The target is a bacterial Ig-like domain-containing protein, possibly a single domain of it. The site lies mainly on beta strands, where small polar and hydrophobic side chains sit among charged ones.

Target sequence: MKNNLRLAWLPLAFFLLLASSTLWSADLVTGKWNCSGKGPDDEDVQFVLDLKQSGEKVTGTLTVGDDTYDISDGSIQGNSLELVTDIKGNHYVSTAIVESHKITASWKNDGGQTGHWEGEKTN

The binder is a nanobody, numbered sequentially rather than by an antibody scheme.

Starting sequence: DVQLQESGGGSVQAGGSLTLSCTASGLTFDYVYMGWYRQAPGKERELIATIDRDGTTIYKDSVQGRFIITRDNTGDNTKSTVTLQMNRLKPEDTAVYYCNTLRWGTGEHTWGQGTRVTVSS

Modelled complex:
């Protein structure tokens, strides 16, 4: 008797509704990005972003040479990405436009310095 | 409260220029970025240009070199005028253009009403 009234359909119906909701949250940022830009002393820098998107939240790491830093906070809304990183005691906030395989960004630190960087997605 | 008012939309032939203006009031320190979005018929709204309080800009590739965003915060820091100069317009630039600001930390957007730009062949 209980096997014929099984709740298997409730999980399936719930899953379908969740799947429909998540289709509008395209994943634009998950992956590795080869990035370059100018640092606060106008020095050329190259770094790798390894990002993961879950809904509007973005997490991951930033690697410069042998040093790896966690993304302190990250969000995406549409094609607008914001990343927060702390690098050697310096707090950086980046605002970026994300396209299929390209990120174009500006950064600002607590000292009021600004700059830009760009990234290309790798496989 | 933050209020945004756009102006300057209209119709123009391909290759022409238009200047959009956005007057912002009621800004607080946590509204760092101002930007322009556009929404073409049948497309999702997209961010095409941003500018911060210090004048630092970023552009989407399809408008880079043709569009120029500028910002004037003179006088009261609670007010700003943001301008989008659009040059060498193409039919694919046809859209409703929205001025926007984003409250840092909460993700709250404030939108203008939009201004329509139509570019004819």
């Amino acid at each position: 008797m209980k096997n014929n009234l099984r709740l298997a359909w409730l999980p399936l119906a719930f899953f379908l509704l969740l799947a429909s909701s998540t289709l509008w949250s395209a994943d634009l940022v998950t992956g590795k990005w080869n990035c370059s830009g100018k640092g606060p002393d106008d020095e050329d820098v190259q770094f790798v972003l390894d990002l993961k998107q879950s809904g509007e939240k973005v997490t991951g790491t930033l690697t410069v040479g042998d040093d790896t830093y966690d993304i302190s906070d990250g969000s995406i809304q549409g094609n607008s990405l914001e990343l927060v990183t702390d690098i050697k005691g310096n707090h950086y906030v980046s605002t970026a436009i994300v396209e299929s395989h390209k990120i174009t960004a500006s950064w600002k630190n607590d000292g009021g310095q600004t700059g830009h960087w760009e990234g290309e997605k790798t496989n | 409260d933050v209020q945004l008012q756009e102006s300057g939309g209209g119709s123009v032939q391909a290759g022409g220029s238009l200047t959009l203006s956005c007057t912002a009031s009621g800004l607080t320190f946590d509204y760092v970025y101002m930007g322009w979005y556009r929404q073409a018929p049948g497309k999702e709204r997209e961010l095409i240009a941003t500018i911060d309080r210090d004048g630092t800009t970023i552009y989407k590739d399809s408008v880079q070199g043709r569009f120029i965003i500028t910002r004037d915060n003179t006088g009261d820091n609670t007010k700003s005028t943001v301008t989008l100069q659009m040059n060498r317009l193409k039919p694919e630039d046809t859209a409703v253009y929205y001025c926007n600001t984003l409250r840092w930390g909460t993700g709250e957007h404030t939108w203008g009403q939009g201004t329509r730009v139509t570019v004819s062949s």

Every structure and binding outcome here is computed, not measured. Each variant makes swaps in the binder and is compared with the incumbent, the best design so far.

## Variant 1: D54I

D54, in CDR2, forms a salt bridge with target K108. The predicted verdict on D54I is a loss. The variant finds no reliable binding pose, probably because isoleucine cannot replace the charge pairing with lysine.

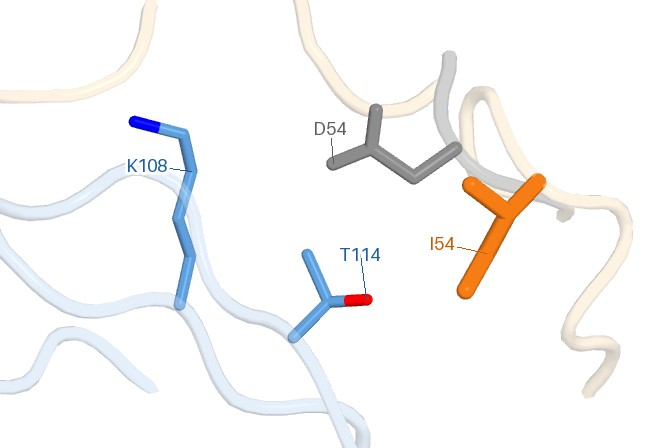
D54I near target K108 and T114, with the old side chain gray, the new one orange and target residues blue. Throughout, dashed lines are the polar contacts of just the one model drawn; the text counts only contacts that most of the models share.

## Variant 2: L102W

L102, in CDR3, has no lasting contact with the target. With L102W, the binder is predicted to bind more readily, and this variant becomes the incumbent. Tryptophan rests against target T95, its larger ring apparently spanning a gap that leucine leaves open.

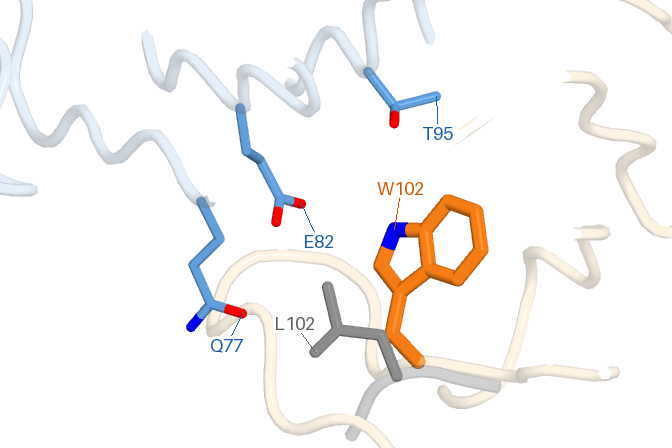
L102W with target Q77, E82 and T95.

## Variant 3: D52Y+T56Q

In CDR2, D52 grazes target K108 and T114, while T56 lies against target H116. For predicted binding, D52Y+T56Q is severely detrimental. No dependable pose emerges. Both replacements are larger and one removes a charge, so crowding or lost attraction could be responsible.

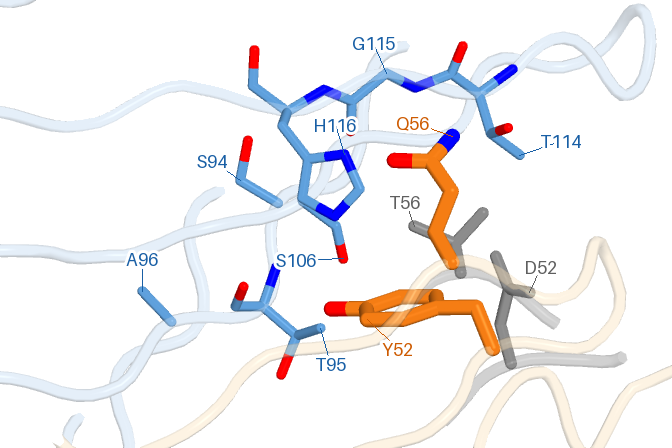
D52Y+T56Q laid onto the earlier design's pose, near target S106, T114 and H116.

## Variant 4: Y33F+T106L

Y33, in CDR1, contacts target T95, and T106, in CDR3, brushes target E82. Judged against the incumbent, Y33F+T106L improves predicted binding, and both swaps are kept.

F33 retains the T95 contact, suggesting that the ring suffices without its hydroxyl. L106 has no stable partner, and binder T56 leaves target H116. These contacts do not explain the gain.

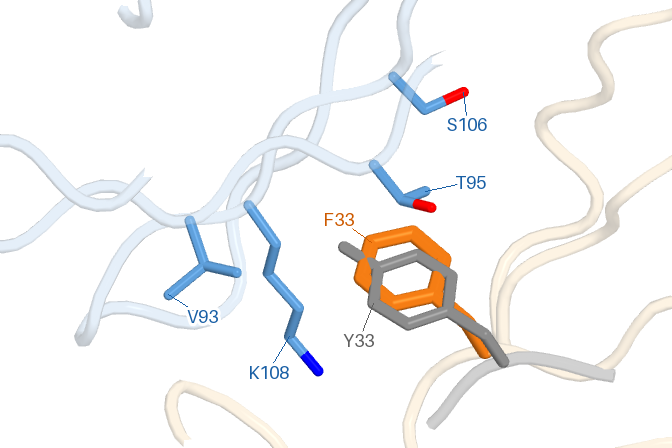
Y33F with target V93, T95, S106 and K108.

## Variant 5: T50V+D52Y

In CDR2, T50 lightly touches target T95, and D52 just reaches target T114. Predicted binding deteriorates sharply after T50V+D52Y, and the pose becomes uncertain. Both variants containing D52Y fare this way, which casts suspicion on the bulky tyrosine, although neither tests it alone.

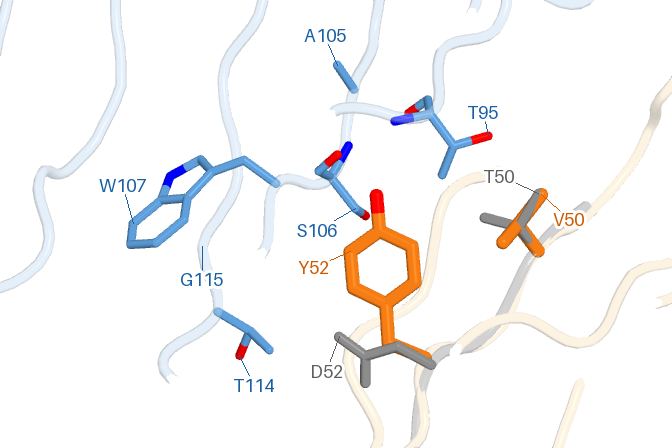
T50V+D52Y laid onto the earlier design's pose, near target T95, S106 and T114.

## Variant 6: R53D

R53 sits between the CDR2 aspartates without a steady target partner. The predicted outcome of R53D is a large gain of affinity, and the swap is carried forward.

D53 forms a salt bridge with target K108. Binder D52 now pairs with that lysine too, and hydrogen bonds to target T114. Binder F33 gains target V93, while W102 leaves target T95. The charge reversal probably removes repulsion and completes an acidic cluster around the lysine.

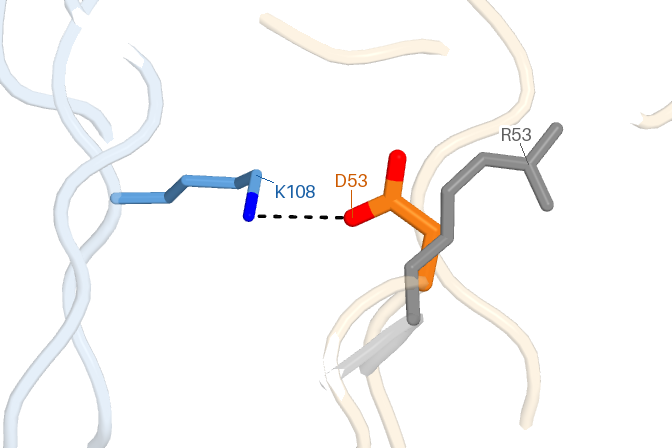
R53D with target K108.

## Variant 7: D54H+L106R

D54 pairs with target K108, and binder L106 now lies against target D73, G74, E82 and V84. The computed verdict on D54H+L106R is a loss.

H54 meets target T114 instead of the lysine, R106 only skims target E82, and binder D52 loses its bonds to K108 and T114. A weakened acidic cluster, lost leucine packing or both may be the cause.

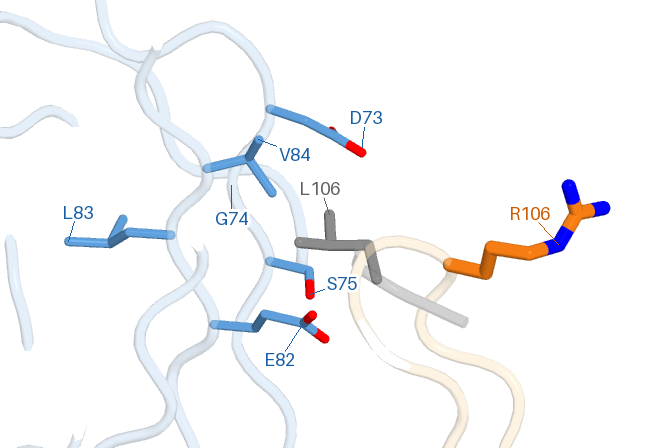
L106R with target D73, G74, E82 and V84.

## Variant 8: G107H

Binder G107, in CDR3, makes no persistent target contact. With G107H, the binder is expected to bind about as before, so the incumbent stays.

Histidine hydrogen bonds to target D73 and E82 and lies against target S75. However, binder W102 loses its hydrogen bond to E82, and L106 leaves target D73 and G74. The new contacts seem merely to replace old ones.

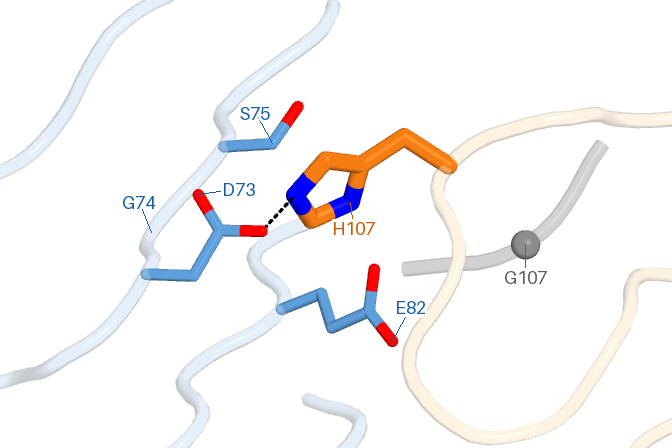
G107H with target D73, S75 and E82.

## Variant 9: V32L

V32, in CDR1, leans on target K108. As far as modelled binding goes, V32L is neutral and is not kept. Leucine holds the same contact, suggesting that either aliphatic side chain suits the lysine's hydrocarbon stem. Binder F33 loses target V93 and T95, perhaps offset by binder I58 reaching T95 and Y37 reaching target S80.

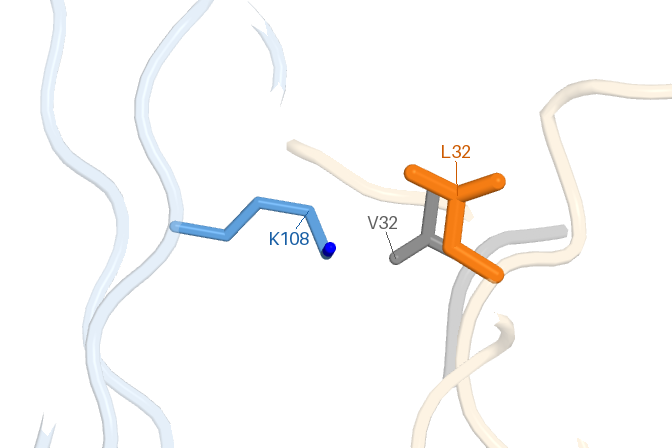
V32L with target K108.

## Variant 10: W102Y+L106F

Binder W102 hydrogen bonds to target E82, and L106 covers target D73, G74, E82 and V84. Against the incumbent, W102Y+L106F greatly diminishes predicted binding.

Y102 touches E82 without the hydrogen bond, F106 finds no lasting partner, and binder D52 loses target K108 and T114. The changed ring shapes may seat CDR3 poorly and shift the whole binder.

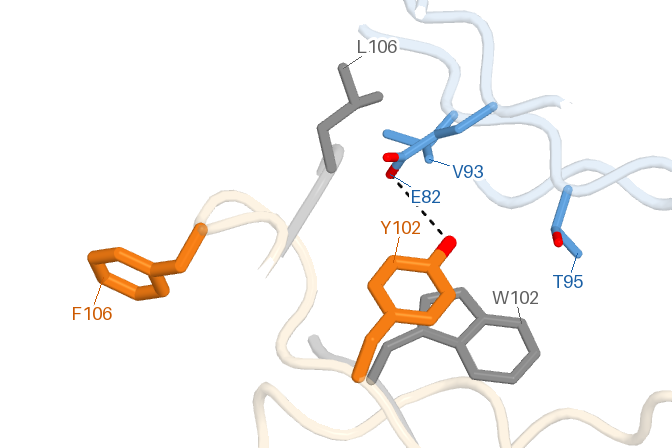
W102Y+L106F, with the old binder laid onto the new pose, near target E82, V93 and T95.

## Variant 11: I58N

I58, in CDR2, spreads across target A96, I97, T104, A105 and S106. Modelled binding deteriorates after I58N.

Asparagine hydrogen bonds to the side chain and backbone of target T104 and keeps A105, but gives up the rest. Binder D52 again loses its bonds. Polar bonds, which must compete with water, appear a poor trade for broad hydrophobic packing here.

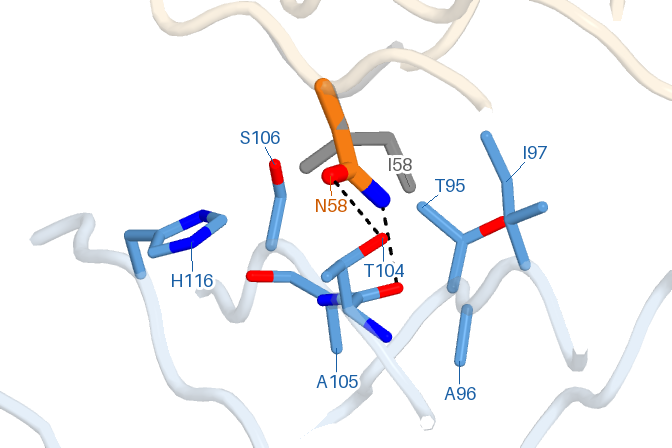
I58N with target A96, I97, T104, A105 and S106.

## Variant 12: D54W+I58L

D54 pairs with target K108, while I58 covers the patch around target I97 and A105. The predicted outcome of D54W+I58L is a large loss of affinity.

W54 lies against the lysine but cannot form a salt bridge, and L58 keeps the patch except for target S106. Binder D52 loses its bonds, and binder W104 loses a hydrogen bond to the K108 backbone. The missing charge is a likely contributor, though leucine's share is unknown.

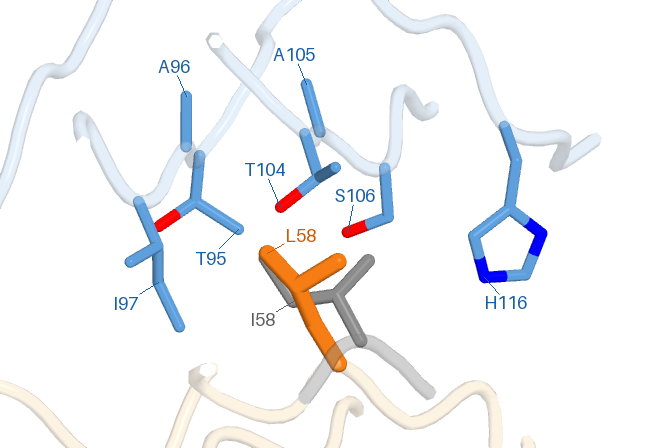
I58L with target A96, I97, T104, A105 and S106.

## Variant 13: T57A

T57, in CDR2, hydrogen bonds through its backbone to target H116. The predicted verdict on T57A is neutral, and threonine stays. Alanine preserves the bond, as expected when the main chain does the work. Binder D52 loses its salt bridge to target K108, so that pairing seems dispensable by itself.

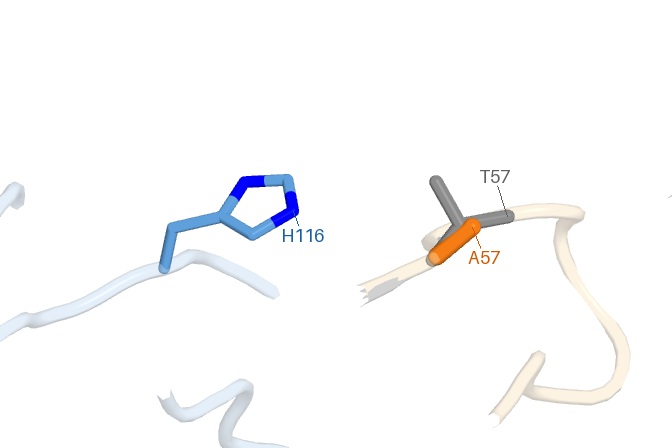
T57A with target H116.

## Variant 14: D52T+D54S

Both aspartates pair with target K108, and D52 also hydrogen bonds to target T114. With D52T+D54S, the binder is predicted to bind far less readily.

The replacements only graze the target. Binder T56 and T57 release target H116, and binder W104 loses its packing against K108. Small hydroxyl groups apparently cannot anchor the loop as the carboxylates do.

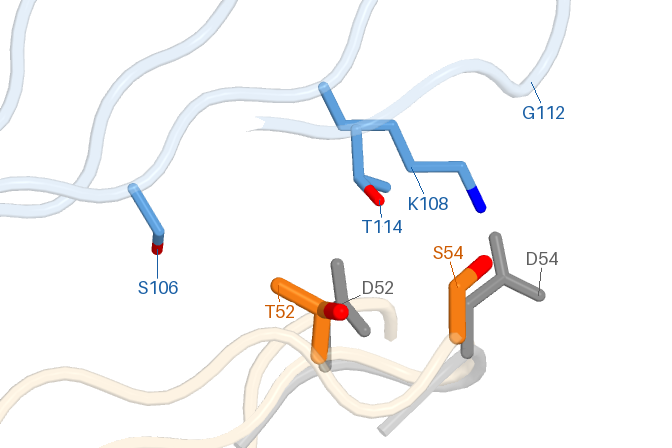
D52T+D54S with target S106, K108, G112 and T114.

## Variant 15: D54T+H109D

D54 pairs with target K108, and binder H109, in CDR3, hydrogen bonds to target E82. For computed binding, D54T+H109D is detrimental.

T54 scarcely reaches target K108 and T114, and D109 has no stable partner, though the backbone of binder G105 picks up E82. Either the lost salt bridge or an acid placed near the glutamate could account for the decline.

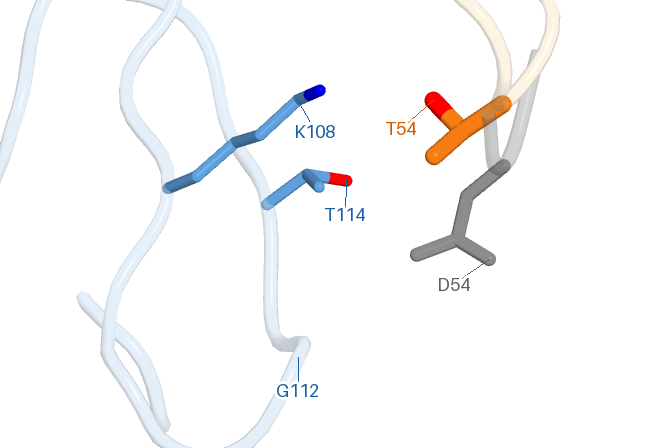
D54T with target K108, G112 and T114.

## Variant 16: T56S+L106Y

T56 hydrogen bonds to target T114 and rests on target H116, while binder L106 lies against target D73, G74, E82 and V84. Compared with the incumbent, T56S+L106Y gives much weaker predicted binding.

Serine trades threonine's contacts for a hydrogen bond to H116. Tyrosine, like phenylalanine before it, makes no steady contact. An aromatic ring may fit poorly at binder position 106, but neither is tested alone.

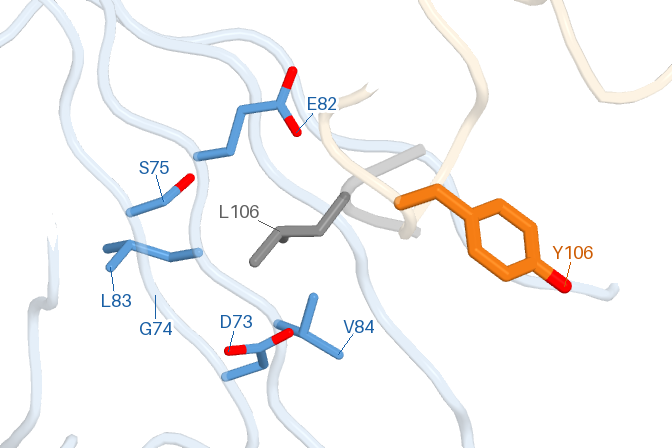
L106Y with target D73, G74, E82 and V84.

## Variant 17: G107H+E108D

Neither G107 nor E108, neighbors in the binder's CDR3, has a lasting target contact. Predicted binding improves after G107H+E108D, and this variant becomes the incumbent.

H107 again bonds to target D73 and E82 and touches target S75. Binder W102 now keeps its E82 bond and also rests against that residue, while L106 largely withdraws. Since G107H alone is neutral, E108D seems to matter, at least in combination. D108 has no steady target contact, so it may act by shaping the loop.

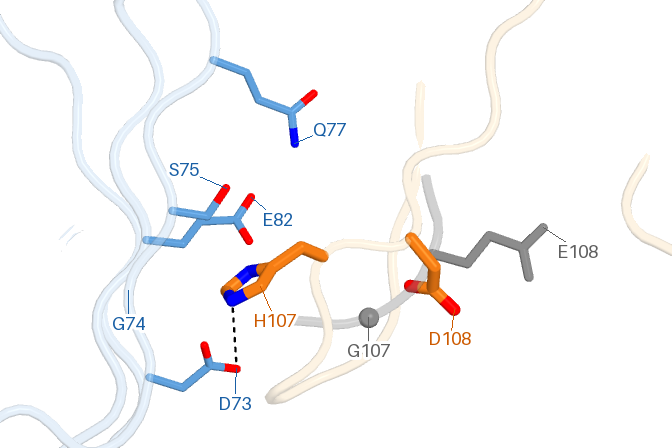
G107H+E108D with target D73, S75, Q77 and E82.

## Variant 18: L106R

Binder L106 now only brushes target E82. The predicted outcome of L106R is essentially no change in affinity, and leucine stays. Arginine likewise skims E82 without forming a salt bridge. With H107 occupying this patch, the leucine probably has little packing left to lose.

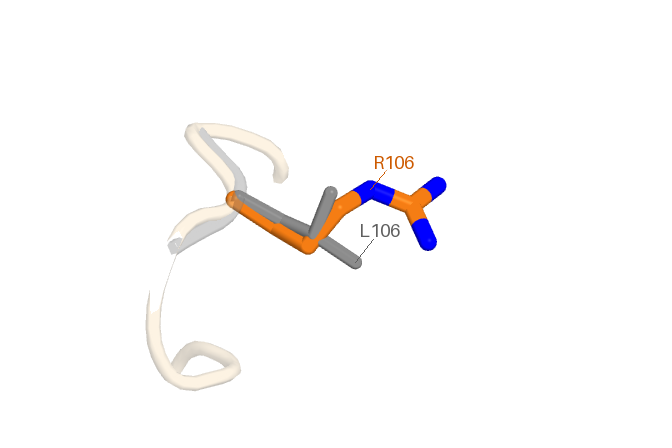
L106R, with no target residue close enough to be drawn.

## What the target asks of a binder

The best design is variant 17, combining Y33F, R53D, L102W, T106L, G107H and E108D. Its predicted binding is far better than that of the start, and its interface is modelled with confidence.

Final sequence: DVQLQESGGGSVQAGGSLTLSCTASGLTFDYVFMGWYRQAPGKERELIATIDDDGTTIYKDSVQGRFIITRDNTGDNTKSTVTLQMNRLKPEDTAVYYCNTWRWGLHDHTWGQGTRVTVSS

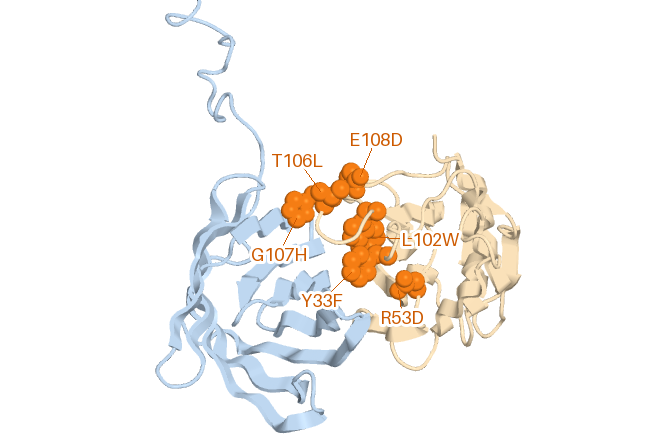
The final complex, with the target pale blue, the binder pale orange and side chains that differ from the start as orange spheres.

Above all, the predictions favor acidic side chains at binder positions 52 to 54, facing target K108 and T114. They also favor hydrophobic isoleucine at binder position 58, over target A96, I97 and A105, and an aromatic ring at 33, over target V93 and T95.

Target D73 and E82 suit rings that donate hydrogen bonds: binder W102, H109 and H107, the last paying off only alongside D108. Binder W104 covers target H91, V93 and K108 to D110. Framework residues also contribute, with Y37 and L47 at target S80, and K60 and D61 pairing with target E99 and K102 respectively, although none of these, nor W104, is varied.

The predictions tolerate leucine at binder position 32, alanine at 57 and, in the final design, arginine at 106. They disfavor arginine at 53, removal of the acid at 54 and asparagine at 58. On the weaker evidence of paired swaps, they also argue against replacing D52 or T56, and against aromatic rings at 106.